Mutational analysis of a minibinder against a DnaD N-terminal domain-containing protein

The target was a DnaD N-terminal domain-containing protein.

Target sequence: MRCSFTLNRTEYNVMIFMLKTDGIFSVSKISKTMKLDRTTVQKAIKNLVCKKLAKRRQKNLPNGGYTFFYEINNKKEIKNRMKEITYKWYKSVEKSIDNL

Starting binder sequence: SEEFILELIRQLLRSFDSISEEDVERAVEIARRVLEEYRGSGDERRGIEAAHSAIQKYLRDKLSYIDQAVLGALLQQLVEALFQ

All structures and effects on binding were computed rather than measured.

In comparison to the starting design, the binder carrying L12Y, E49Y, Q76F and Q77D showed a predicted loss of affinity. Binder Y49 gained a hydrogen bond to target R9, and F76 extended its position's contact from target Y12 to L7, N8 and R9. Binder position 12 stayed against target W89, while D77 lost a marginal contact with target Y12. These contacts did not explain the loss, and the starting design remained the running best.

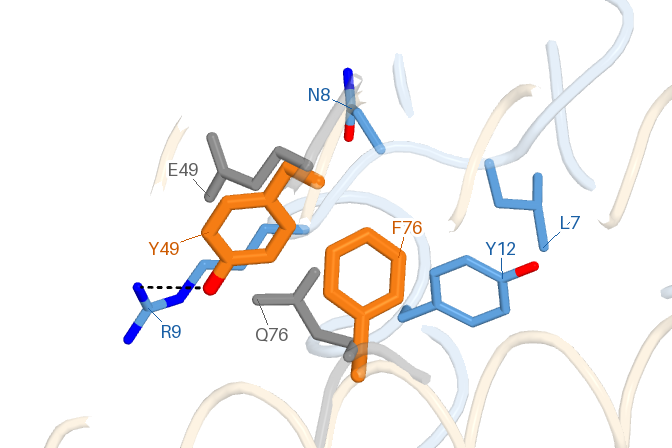
Q76F and E49Y beside target L7, N8, R9 and Y12, with old side chains gray, new ones orange and target residues blue. Throughout, dashed lines are the polar contacts of just the one model drawn; only those that persist from model to model count as bonds in the text.

Scoring of Q11P, R33E, Q76N and E80D placed this variant above the running best. On helix 4, binder N76 hydrogen-bonded to the backbone of target L7, and D80 formed a salt bridge with target R9, which the glutamate had only grazed. On helix 1, P11 exchanged contact with target S92 for W89, while E33 on helix 2 made no stable contact. The new polar pairings may have helped, though no mutation was isolated. All four were carried forward.

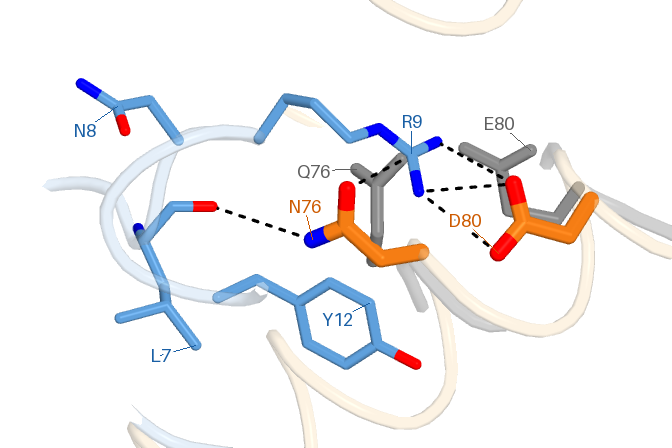
Q76N and E80D beside target L7, N8, R9 and Y12.

The combined effect of P11A, K57L and A69L was reduced target engagement in the prediction. Binder A11 only brushed target W89, and L57 on helix 3 lost the lysine's contact with target F5. The larger L69 reached target M15 and I78 in place of L53. This new hydrophobic contact apparently did not offset the losses, and the set was dropped.

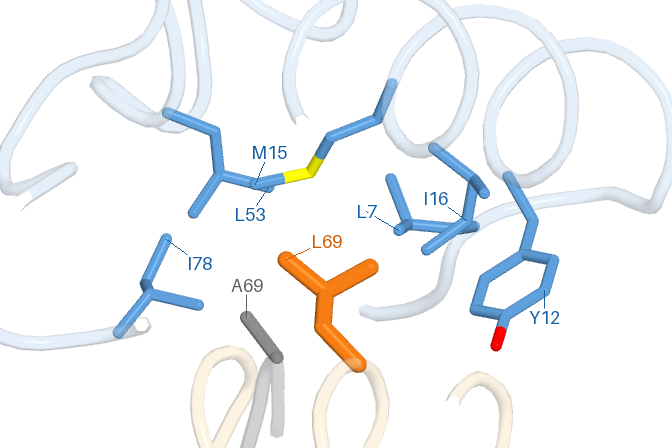
A69L among target M15, L53, I78 and neighboring residues.

The Q77M variant was predicted to bind about as well as the running best. The methionine, on helix 4, kept the glutamine's contact with target Y12 and also reached target M82. The added nonpolar contact brought no evident benefit, and Q77 was retained.

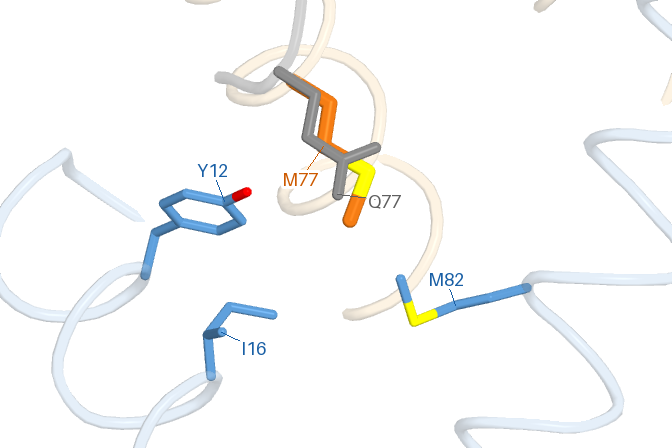
Q77M near target Y12, I16 and M82.

Together, E44A, I66D, Q77M and D80E weakened predicted binding. Binder I66 on helix 4 had rested against target N74, I78 and R81, whereas D66 met only I78. M77 and E80 preserved contacts with target Y12 and R9, respectively, and position 44 had no lasting partner in either form. Replacing a branched hydrophobic side chain with a short charged one at position 66 was the likeliest cause. None of the mutations was kept.

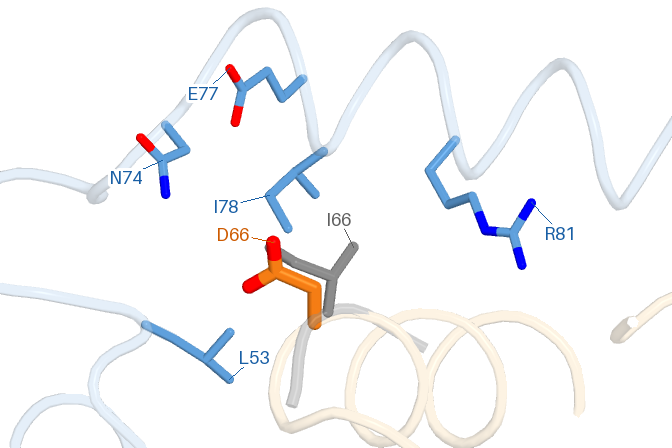
I66D near target N74, E77, I78 and R81.

Relative to the running best, the binder carrying N76Y, V79K and D80E showed lower computed affinity and was discarded. Binder Y76 lay against target I16, giving up the asparagine's backbone hydrogen bond to L7 and its packing with R9 and Y12. Neither K79 nor E80 held on to target R9. This end of helix 4 thus disengaged from the patch around R9, which may account for the decline.

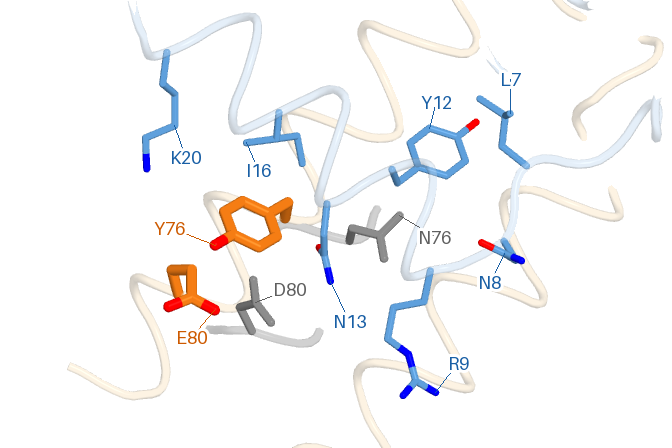
N76Y and D80E with target L7, R9, Y12 and I16.

Scoring put the combination of S15W, F16I and A73V far below the running best, and it was rejected. Beforehand, binder S15 had touched target K88 and hydrogen-bonded to the W89 backbone, F16 had covered target I85, and A73 had met target Y12. The variant could not be placed reliably on the target, so no new contacts were available to explain the result.

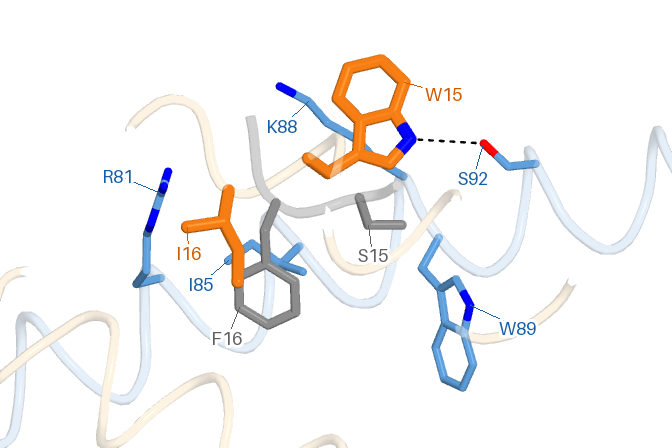
S15W and F16I with target I85, K88, W89 and S92.

The effect of L74D alone was a large reduction in predicted target engagement. Binder L74 on helix 4 had packed against target I85, and the aspartate left that partner for W89. A carboxylate is costly to strip of water and gains little from nonpolar neighbors, which probably made it a poor fit here. The leucine was retained.

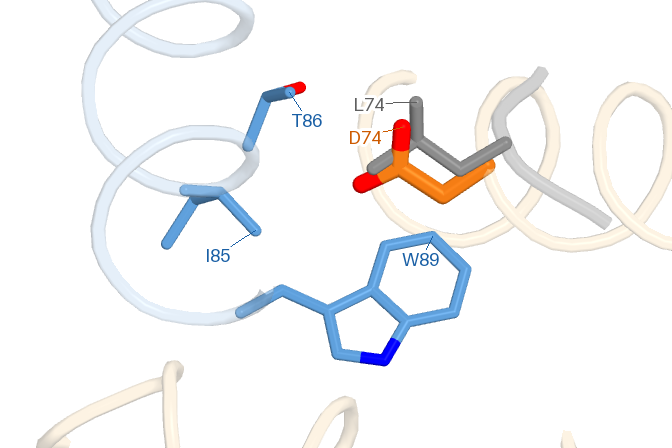
L74D beside target I85, T86 and W89.

The N76F variant was predicted to bind better and became the running best. The phenylalanine gave up the hydrogen bond to the target L7 backbone but spread across L7, N8, R9 and Y12, and binder Y65 gained contact with target L53. Broad packing by the ring appeared to be worth more than the polar bond. F76 had also been present in the first variant, suggesting that the loss there arose from the accompanying mutations or the different background.

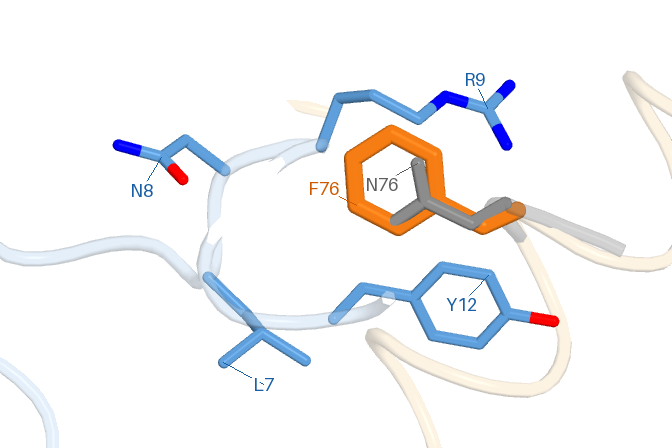
N76F beside target L7, N8, R9 and Y12.

Introducing D17E, A69Q and D80G left predicted binding essentially as it was. In the loop after helix 1, binder E17 kept a salt bridge to target K88 and added one to R81, but approached the like-charged target E84. G80 lost the salt bridge to target R9, and Q69 stayed against target L53. Gains and losses may have cancelled, or these charge pairs may have mattered little. The running best was unchanged.

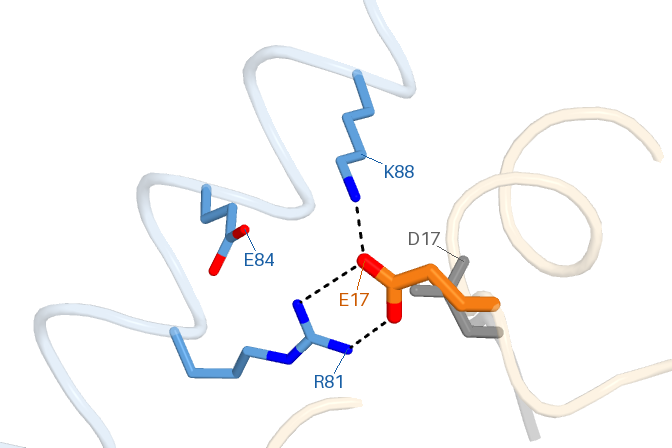
D17E near target R81, E84 and K88.

Compared with the running best, the binder carrying I66D, F76N and Q77M showed a predicted drop in affinity and was set aside. Binder D66 kept target I78 but lost E77 and R81, and the adjacent Y65 lost target K52, L53 and N74. N76 hydrogen-bonded to target L7 and R9 but packed less broadly, while M77 remained on target Y12. Both the aspartate and the removal of the ring plausibly contributed.

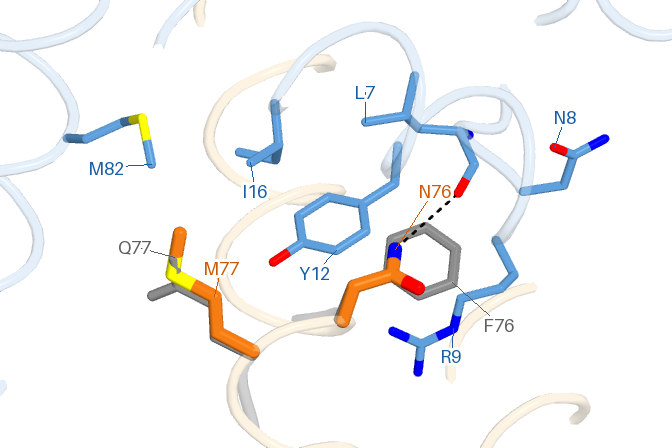
F76N and Q77M with target L7, R9, Y12 and M82.

When scored, the variant with Y65E, I66D and F76M fell below the running best and was not kept. Binder E65 formed a salt bridge with target K51, replacing the tyrosine's contacts with K52, L53 and N74. D66 again met only target I78, and M76 kept target R9 and Y12 but not L7 or N8. The new charge pair seemed unable to compensate for thinner packing along helix 4.

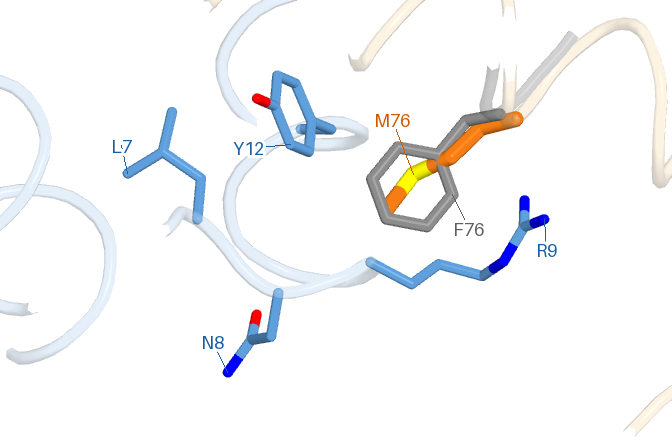
F76M beside target L7, N8, R9 and Y12.

With L12M, L74E, Q77L and V79G, modelled target engagement was reduced, and the running best stood. Binder M12 still lay on target W89, L77 barely reached target Y12, and G79 lost a glancing contact with target R9. E74 kept target I85 and hydrogen-bonded to T86. Its longer side chain may have accommodated the charge better than aspartate had, although an acid at this nonpolar site remained a likely liability.

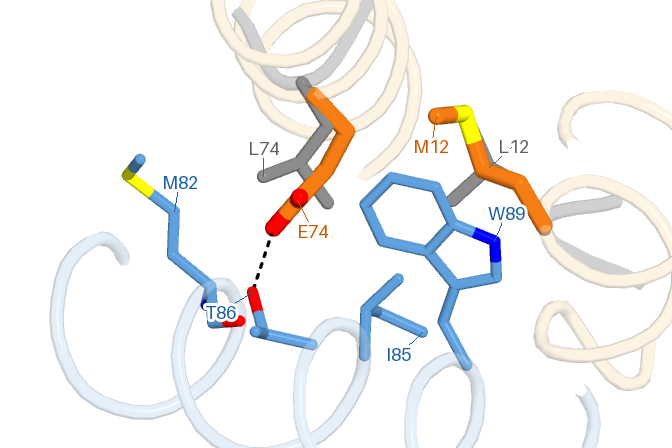
L74E and L12M with target M82, I85, T86 and W89.

The variant combining P11L, L12M, I66Y and Q77Y was expected to bind far worse and was discarded. Binder Y66 lost target E77 and R81 and engaged L53 and N74, both of which binder Y65 lost, suggesting competition between the adjacent rings. L11 moved from target W89 to S92 and V93, M12 stayed on W89, and Y77 only skimmed target Y12. The large loss could not be assigned to one mutation.

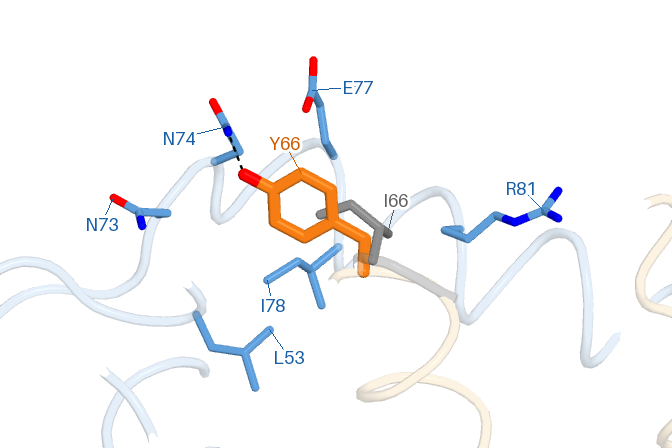
I66Y among target L53, N74, I78 and R81.

On its own, S15Y greatly weakened predicted binding. The serine on helix 1 had hydrogen-bonded to the backbone of target W89, whereas the tyrosine bonded to that of K88 and touched K88, W89 and S92. Elsewhere, binder D17 lost its salt bridge to target K88, and binder D67 and V70 lost packing against target R81 and I85, respectively. The bulky ring probably disturbed a close fit between the helices, as tryptophan may have done earlier. S15 was retained.

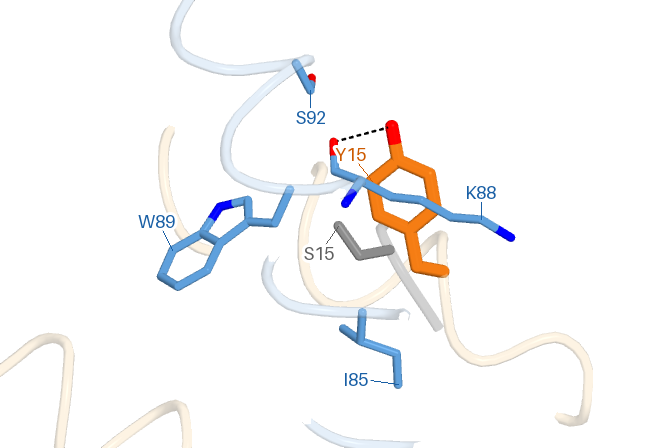
S15Y beside target I85, K88, W89 and S92.

In comparison to the running best, the binder carrying A73L, Q77M and D80E showed a predicted gain in affinity. Binder A73 on helix 4 had touched only target Y12, but the leucine also reached M15, I16, L19 and M82. M77 and E80 made only faint contact with target M82 and R9, respectively. Filling this hydrophobic pocket was the most plausible source of the gain, since Q77M had been neutral by itself, but A73L was not tested alone. All three mutations were carried forward.

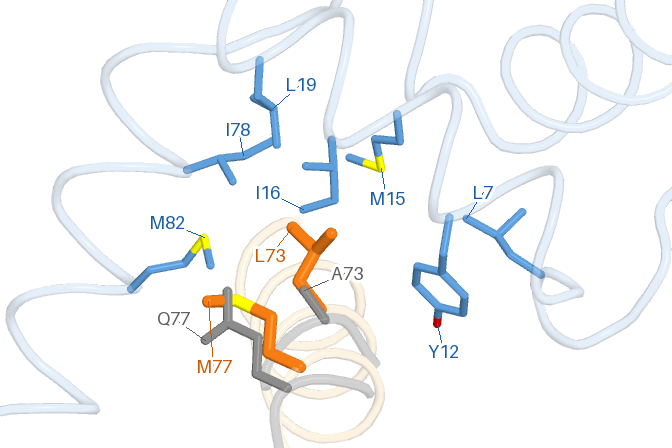
A73L and Q77M among target Y12, M15, I16, L19 and M82.

Scoring of Q56Y placed it level with the running best. The tyrosine on helix 3 stayed against target T6 but lost the glutamine's hydrogen bond to target Y12. Binder H52 gained contact with that residue and E80 formed a salt bridge with target R9, possibly in compensation. The mutation was not adopted.

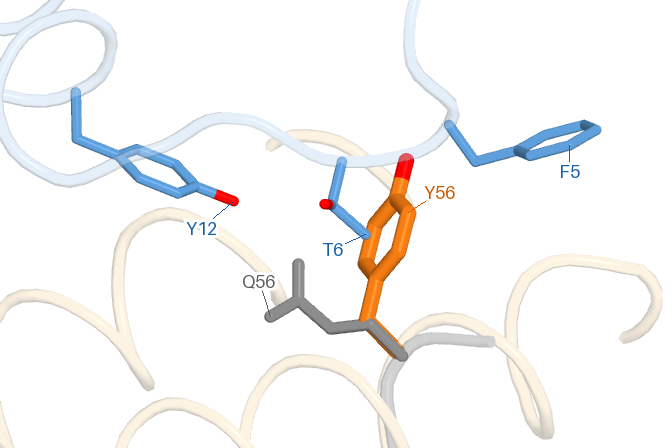
Q56Y near target F5, T6 and Y12.

With V79L, computed target engagement was comparable to that of the running best. Neither side chain at this helix 4 position made lasting contact with the target, consistent with a conservative change having little effect there. V79 was kept.

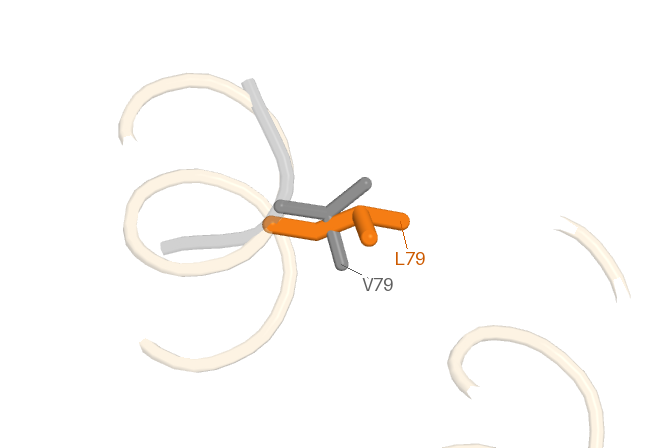
V79L, with no target residue near enough to be drawn.

The best design overall was the variant produced by A73L, Q77M and D80E, which was predicted to bind far better than the starting design. It differed from the start by Q11P, R33E, A73L, Q76F and Q77M, position 80 having returned to glutamate.

Final binder sequence: SEEFILELIRPLLRSFDSISEEDVERAVEIAREVLEEYRGSGDERRGIEAAHSAIQKYLRDKLSYIDQAVLGLLLFMLVEALFQ

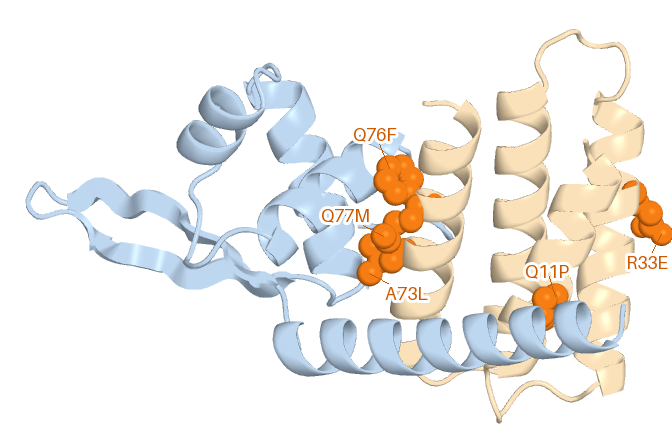
The final complex, with the target pale blue, the binder pale orange and side chains that differ from the start as orange spheres.

Overall, the predictions favored a largely hydrophobic face on binder helix 4. This comprised phenylalanine at 76 against target R9 and Y12, leucine at 73 in the pocket of target Y12, M15, I16, L19 and M82, and aliphatic residues at 66, 70 and 74 along target I78, R81, M82 and I85. The best design also kept binder Y65 against target K52 and L53, and binder D67 paired with target R81. On helix 1 and the following loop, the predictions favored a small serine at 15, with nonpolar P11, L12 and F16 covering target W89 and I85. Single mutations supported the choices at 15, 74 and 76, while the others rested on combined mutations or on contacts alone.

The predictions disfavored a bulky aromatic residue at binder position 15 and an acid at 74, and less certainly aspartate or tyrosine at 66. Positions 56, 77 and 79 each tolerated a substitution without benefit. Additional salt bridges and hydrogen bonds were no reliable substitute for well-fitted nonpolar packing.